The starting design is a 64-residue minibinder with three helices, and it has no dependable modelled position on its target, an immunity 22 family protein from Tenacibaculum (possibly a single domain of it).

Target sequence: MIKLGKVSLWIGNFKSKEDLNSFIEEKYDEEGDVSSEFMSFLKVEFLDNQFQEVDFYQGLSTKQEVFEGFSYVESFIKSIPDLDWENNNSIILIYNFEYTPLRRQKGKIQFIDVYDYVED

Starting binder sequence: KRVEYSREEGARHFERMVELYGAPDRFREEFDRLAEEAGDDDELFYRLYTELVMKLLRWIVENQ

Predicted complex (target, then binder):
């Protein structure tokens, strides 16, 4: 659901940056309908990729290293729990979006939570 | 870190939002004007586009 000032977080383990990019890549059919593997996984009909930020990292073990460089991250990083960063390699954030999982999700990514962010 | 998208992808996403939420046609008109104003200046285009999208999001929230 579109929700100003919210940011939704997933963490993932992909075989490569190209595998992550393929997962989030949006494709349009002849009727103009959009889809991606990520949208299918979330079971949503629309994501605004303007508010989507992603990173593929390797060899990082701290929250601070993993989240460096994301927009407004200083305003919400303290709310993010310490997770198994070294056994994951991908971050997906969607700003102004409150994801509500319908059921436990299984796959390449794990939904963590929704946070409040502020712009500087 | 932002996902990159072309102007064509941005236009399709914007049109999809306008259609999905039943937004006023003025949003389509504003998109056409910002595209014309920016011309070949991509930095200006994406700045204007971002501003317009925030306006549309605010309208959507107010009219849910």
């Amino acid at each position: 659901m579109i929700k100003l000032g919210k940011v939704s977080l997933w963490i993932g383990n992909f075989k490569s940056k190209e595998d992550l990019n393929s997962f989030i890549e949006e494709k349009y059919d002849e009727e103009g309908d959009v889809s991606s593997e990520f949208m299918s996984f979330l079971k949503v009909e629309f994501l605004d990729n303007q508010f989507q930020e992603v990173d593929f990292y390797q060899g990082l073990s701290t929250k601070q290293e993993v989240f460096e460089g994301f927009s407004y991250v200083e305003s919400f990083i303290k709310s993010i729990p310490d997770l198994d960063w070294e056994n994951n390699n991908s971050i997906i954030l969607i700003y102004n979006f409150e994801y509500t999982p319908l059921r436990r999700q299984k796959g390449k990514i794990q939904f963590i939570d929704v946070y409040d962010y502020v712009e500087d | 870190k932002r996902v990159e998208y072309s102007r064509e992808e941005g236009a399709r996403h914007f049109e999809r939002m306008v259609e999905l939420y039943g937004a006023p046609d003025r949003f389509r008109e504003e998109f056409d004007r910002l595209a014309e104003e920016a011309g070949d200046d991509d930095e200006l285009f994406y700045r204007l586009y971002t501003e317009l999208v925030m306006k549309l999001l605010r309208w959507i929230v107010e009219n849910q």

All structures and binding effects here are computed estimates that only experiments could confirm. Each trial swaps binder residues in the baseline, the best design so far.

## Trial 1: positions 2 and 54

How does the Arg2Thr and Met54Ile variant compare with the baseline in predicted affinity?

It falls short. The swaps shorten a charged side chain in the binder's opening loop and put a branched one in helix 3. Neither design settles on the target, so contacts cannot explain the drop.

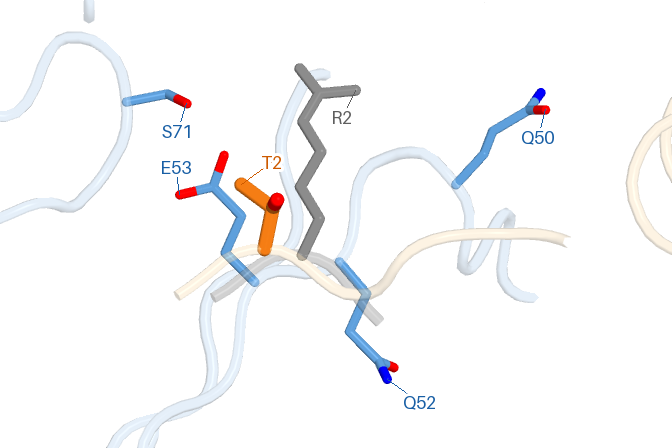
Arg2Thr near target Gln50, Gln52, Glu53 and Ser71, with the old side chain gray, the new one orange and target residues blue. Dashes in these pictures mark polar contacts in a single prediction; some don't hold up in repeat predictions, and the text doesn't count them.

## Trial 2: position 57

Would Leu57Ile be expected to raise or lower binding?

Neither; it would likely leave binding about the same. This helix 3 swap keeps the side chain's size and hydrophobic character, and the binder's placement stays uncertain. The baseline keeps leucine.

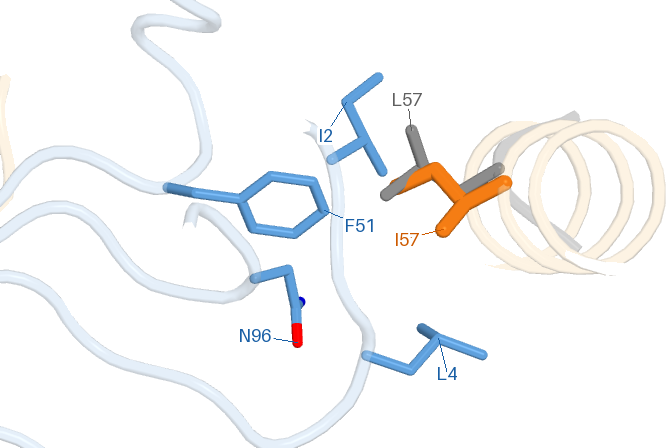
Leu57Ile near target Ile2, Leu4, Phe51 and Asn96.

## Trial 3: positions 16 and 64

Do Arg16Ser and Gln64Trp give better predicted affinity than the baseline has?

No, poorer affinity. Helix 1 loses a long, positive side chain, and the tail gains a bulky ring. With no reliable pose before or after, the cause is unclear.

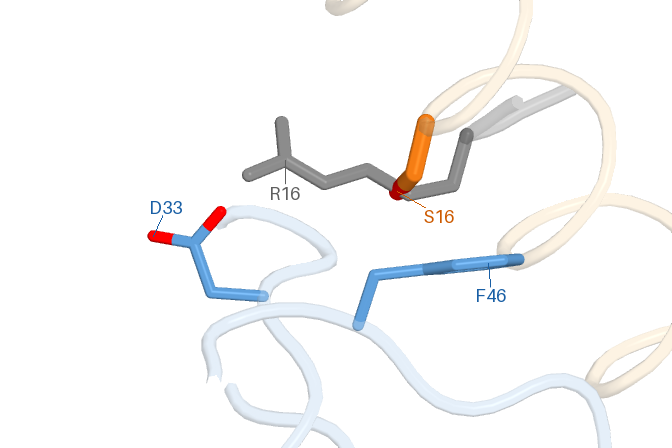
Arg16Ser near target Asp33 and Phe46.

## Trial 4: positions 53 and 57

Do Val53Glu and Leu57Asp make a stronger binder, a weaker one or no change in the prediction?

A weaker binder. Both put negative charge on a hydrophobic stretch of helix 3. Charged groups are costly to bury, but without a settled pose that explanation is a guess.

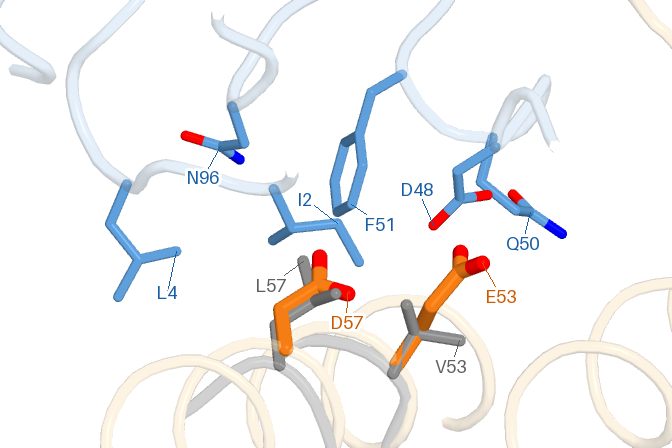
Val53Glu and Leu57Asp near target Ile2, Asp48, Gln50, Phe51 and Asn96.

## Trial 5: positions 17 and 20

What is the computed verdict on Met17Phe and Leu20Phe?

Beneficial, and both enter the baseline. The binder now has a defined pose. In helix 1, Phe17 rests against target Phe46, Asp48 and Gln50, while Phe20 also meets target Phe46. Broad, rigid rings plausibly cover this aromatic loop residue better than methionine and leucine do, though neither swap can take the credit alone.

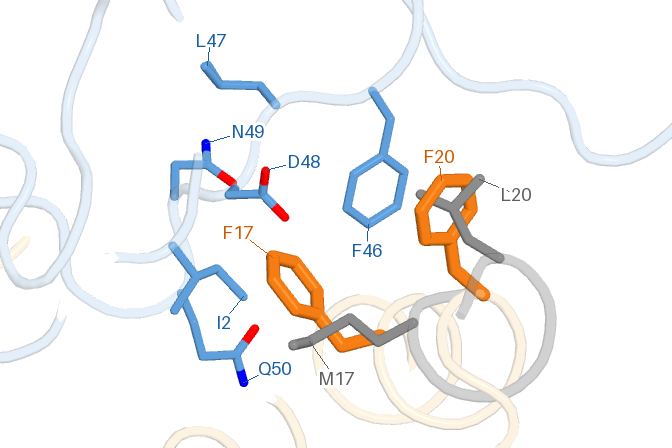
Met17Phe and Leu20Phe near target Phe46, Asp48 and Gln50.

## Trial 6: position 57

In which direction does Leu57Gln push predicted binding?

Sharply upward, and Gln57 is carried forward. Leucine touches target Ile2 and Asn96. Glutamine keeps that packing, reaches target Phe51 and hydrogen-bonds to target Asp48 and Asn96. The site appears to suit a carbon stem ending in a neutral polar group.

Other contacts shift too. Binder Tyr5 gains a hydrogen bond to target Gln50 as binder His13 loses its own and settles against target Phe46 and Asp48. Binder Arg2 leaves target Phe51, and binder Val3 loses its backbone bond to target Gln52.

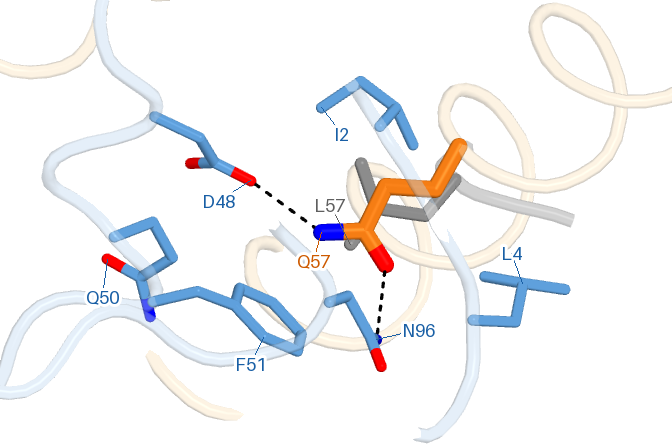
Leu57Gln near target Ile2, Asp48, Phe51 and Asn96.

## Trial 7: positions 1 and 2

How does predicted affinity with Lys1Pro and Arg2Tyr compare with the baseline's?

It falls short. Binder Lys1 makes a backbone hydrogen bond with target Val54 and a salt bridge with target Asp55, and lies against target Gly69 and Phe70. Proline keeps only the Gly69 and Phe70 packing. Tyr2 finds no lasting partner, whereas Arg2 touches target Glu53. Removing positive side chains beside acidic residues probably hurts, but the swaps' shares are unknown.

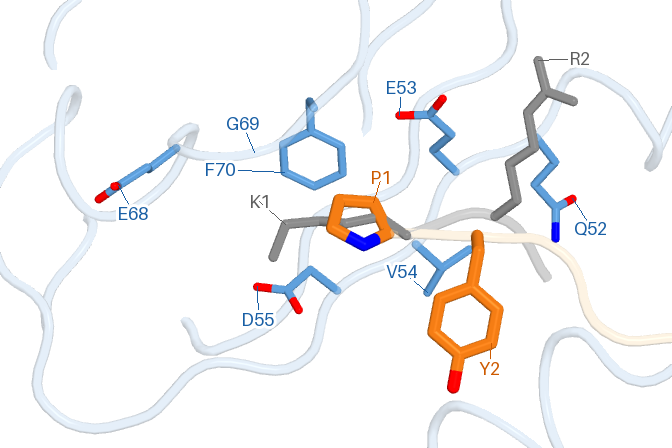
Lys1Pro and Arg2Tyr near target Glu53, Val54, Asp55, Gly69 and Phe70.

## Trial 8: position 5

Would Tyr5Arg be expected to raise or lower binding?

Raise it, most likely, so Arg5 joins the baseline. This loop position trades tyrosine's hydrogen bond to target Gln50 for one to the backbone of target Asn49, and also packs against that residue. Arginine's reach and hydrogen-bond donors seem well suited to an exposed backbone carbonyl.

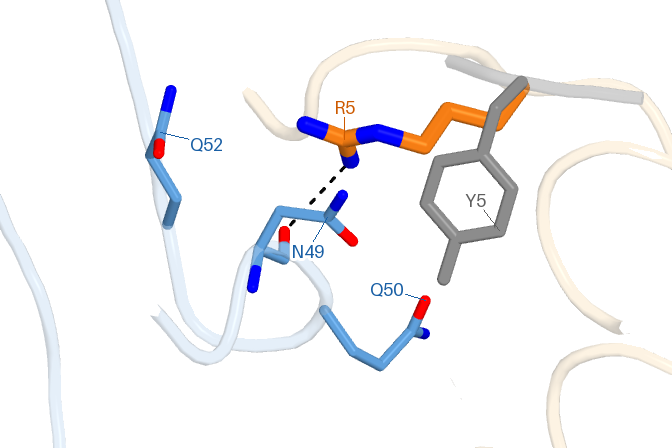
Tyr5Arg near target Asn49, Gln50 and Gln52.

## Trial 9: position 61

Does Val61Ala give this binder better predicted affinity?

No, far poorer affinity. Near the end of helix 3, valine sits against target Ile2, which alanine seems too short to hold. Binder Thr50 also loses target Phe51, and binder Gln57 stops packing on target Asn96. New contacts from binder Arg16 to target Gly32 and binder Phe17 to target Ile2 do not compensate. Valine may help seat the whole helix.

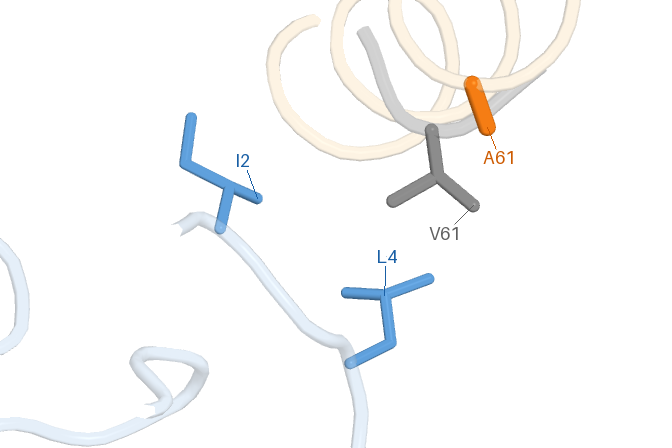
Val61Ala near target Ile2 and Leu4.

## Trial 10: positions 2 and 53

Where does the prediction put Arg2Phe with Val53Ala: stronger, weaker or unchanged?

Much weaker. Phe2 still touches target Glu53 but offers it no complementary charge. In helix 3, Val53 lies against target Gln50 and Phe51, and alanine keeps only Phe51. Either change could be responsible. The loss comes despite binder His13 gaining a hydrogen bond to target Asp48 and binder Phe17 reaching target Ile2.

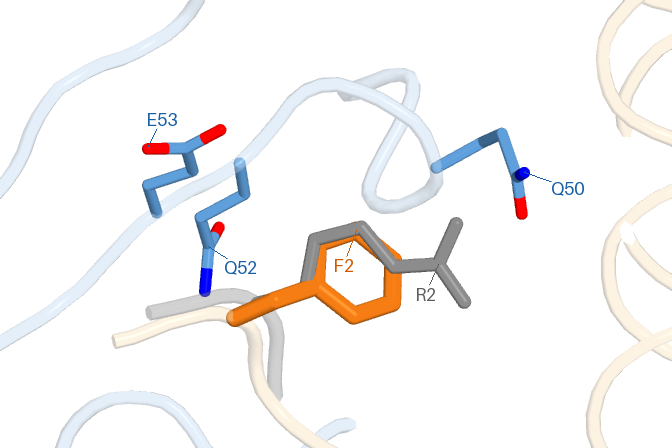
Arg2Phe near target Gln50, Gln52 and Glu53.

## Trial 11: positions 57 and 60

What is the computed verdict on Gln57Leu and Ile60Val?

Strongly detrimental. Leucine preserves the packing against target Ile2, Phe51 and Asn96 but cannot hydrogen-bond to target Asp48 or Asn96. The smaller Val60 still touches target Ile2, which binder Phe17 now meets too. Given trial 6, losing glutamine is the likelier cause, although Ile60Val may contribute.

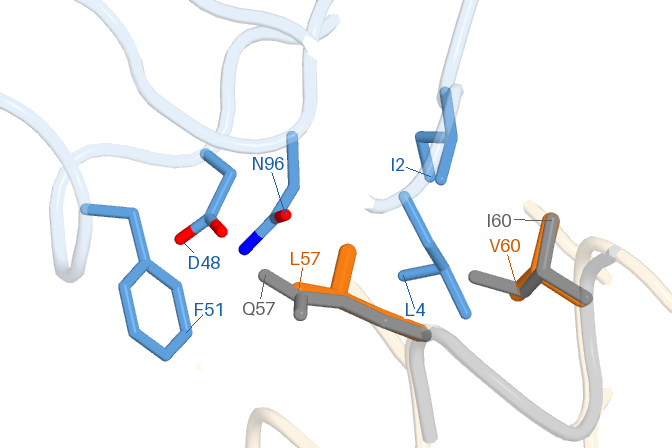
Gln57Leu and Ile60Val near target Ile2, Asp48, Phe51 and Asn96.

## Trial 12: position 17

Which way does Phe17Ile push predicted binding?

Steeply downward. The baseline's ring lies against target Phe46 and Asp48, and with isoleucine the binder no longer has a reliable pose. Hydrophobic character alone seems insufficient, since the earlier methionine designs also lack one. The ring's breadth and flatness probably matter.

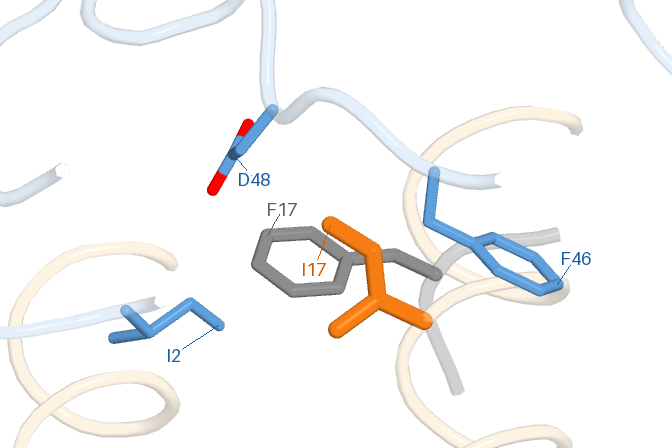
Phe17Ile near target Ile2, Phe46 and Asp48.

## Trial 13: positions 5 and 16

How does the Arg5Asp and Arg16Trp variant compare with the baseline in predicted affinity?

It falls far short, and its placement becomes uncertain. In the baseline, binder Arg5 bonds to the backbone of target Asn49, and binder Arg16 lies along target Tyr28 and Phe46. Aspartate cannot replace arginine as a donor, and tryptophan may fit poorly where a flexible chain lies. Their effects cannot be separated.

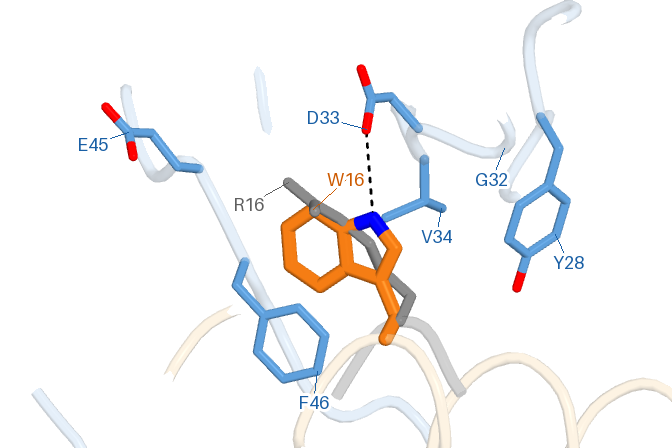
Arg16Trp near target Tyr28, Gly32, Asp33 and Phe46.

## Trial 14: position 1

Would Lys1Ser be expected to raise or lower binding?

Lower it, most likely. Serine keeps the backbone bond with target Val54 but loses the salt bridge to target Asp55, the hydrogen bond to target Glu68's backbone and the packing on target Asp55, Gly69 and Phe70. Elsewhere, binder Arg5 gains a bond to target Gln50, and binder His13 loses one to target Asn49's backbone. As with proline, lysine's length and charge appear to be missed.

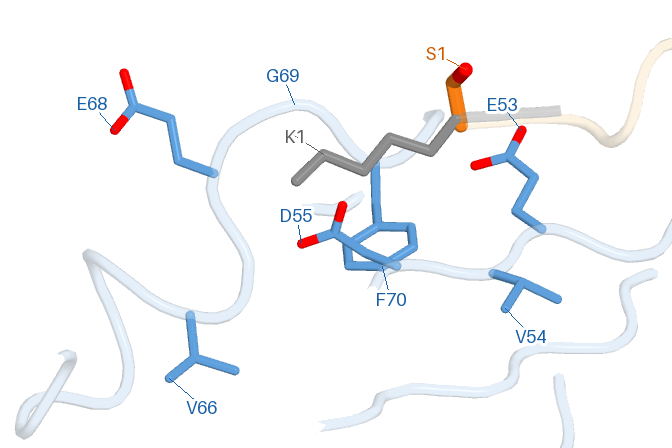
Lys1Ser near target Val54, Asp55, Glu68, Gly69 and Phe70.

## Trial 15: positions 4 and 46

Do Glu4Pro and Tyr46Asp give better predicted affinity?

Yes, better affinity, and both are kept. In helix 3, Tyr46 only grazes target Gln50, whereas aspartate hydrogen-bonds to it, a natural pairing of carboxylate and amide. Neither residue at position 4 has a lasting target contact, though proline might stiffen the opening loop. The new bond is the visible gain, but neither swap is tested alone.

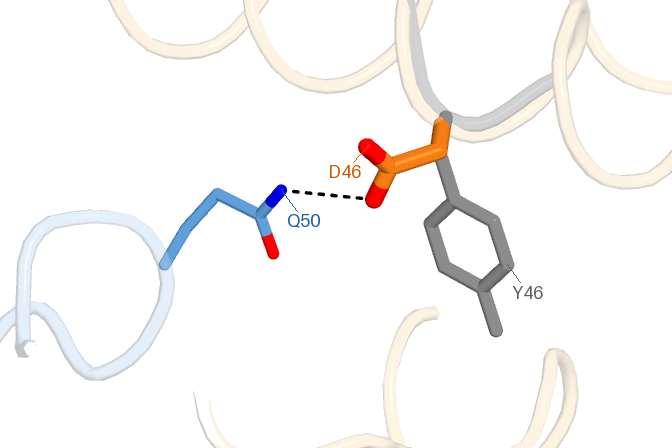
Tyr46Asp beside target Gln50.

## Trial 16: positions 13 and 20

Are His13Asn and Phe20Tyr predicted to make a stronger binder, a weaker one or no change?

A much weaker binder. In helix 1, His13 packs against target Phe46, Asp48 and Asn49 and hydrogen-bonds to Asn49, including its backbone. Asparagine merely brushes this loop. Tyr20 keeps target Phe46 but loses target Glu45. Binder Arg16, Val53 and Val61 also slip from target Tyr28, Gln50 and Ile2, respectively, while binder Arg5 gains target Gln50. Losing histidine's polar ring looks costly, but tyrosine may share the blame.

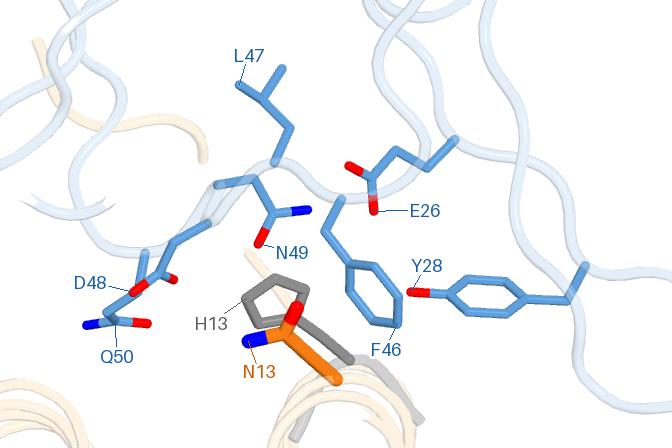
His13Asn near target Tyr28, Phe46, Leu47, Asp48 and Asn49.

## Trial 17: position 57

What is the computed verdict on Gln57Ile?

Strongly detrimental. Isoleucine packs against target Ile2, Leu4 and Phe51 but gives up the hydrogen bonds to target Asp48 and Asn96. Binder His13 stops packing on target Asp48 and Asn49, and binder Arg16 leaves target Tyr28, although binder Phe17 gains target Ile2. Like leucine, isoleucine apparently fills the space without satisfying its polar partners.

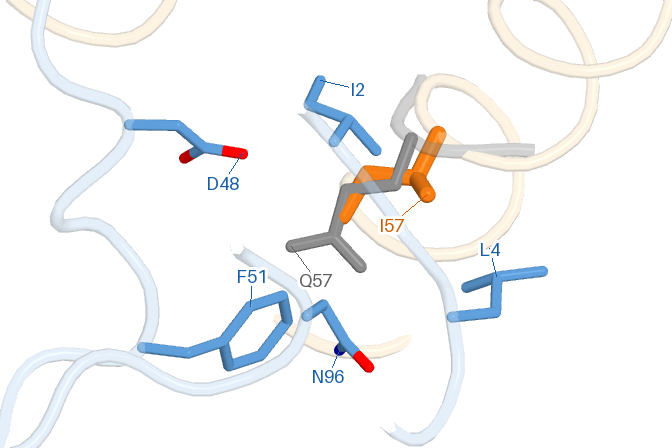
Gln57Ile near target Ile2, Leu4, Asp48, Phe51 and Asn96.

## What the target wants

The best design overall comes from trial 15 and carries Glu4Pro, Tyr5Arg, Met17Phe, Leu20Phe, Tyr46Asp and Leu57Gln. It has a well-defined modelled interface and is predicted to bind far better than the start.

Final binder sequence: KRVPRSREEGARHFERFVEFYGAPDRFREEFDRLAEEAGDDDELFDRLYTELVMKLQRWIVENQ

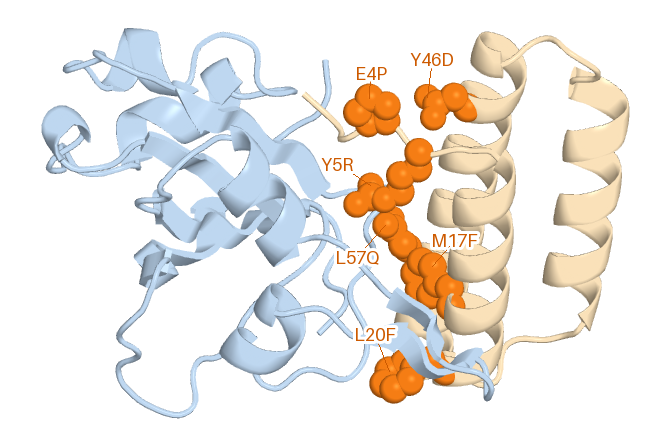
The whole final complex, with the target pale blue, the binder pale orange and side chains that differ from the start as orange spheres.

On helix 1, the predictions favor rings around target Phe46: binder Phe17, supported by Phe20, Tyr21 and a His13 that also bonds to target Asn49. On helix 3, they favor glutamine at position 57, which combines packing with hydrogen bonds to target Asp48 and Asn96. Around it, binder Val53 and Met54 cover target Phe51, and binder Ile60 and Val61 cover target Ile2.

At the edges, the predictions favor long, positive side chains: binder Lys1 beside target Asp55, and binder Arg5 at the backbone of target Asn49. Binder Arg2, Arg16 and Asp46 also look worth keeping, although their evidence comes only from paired swaps.

The changes to avoid, by these predictions, are replacing binder Gln57 with a purely hydrophobic residue, trading Phe17's ring for a branched chain, and shortening Val61 or Lys1.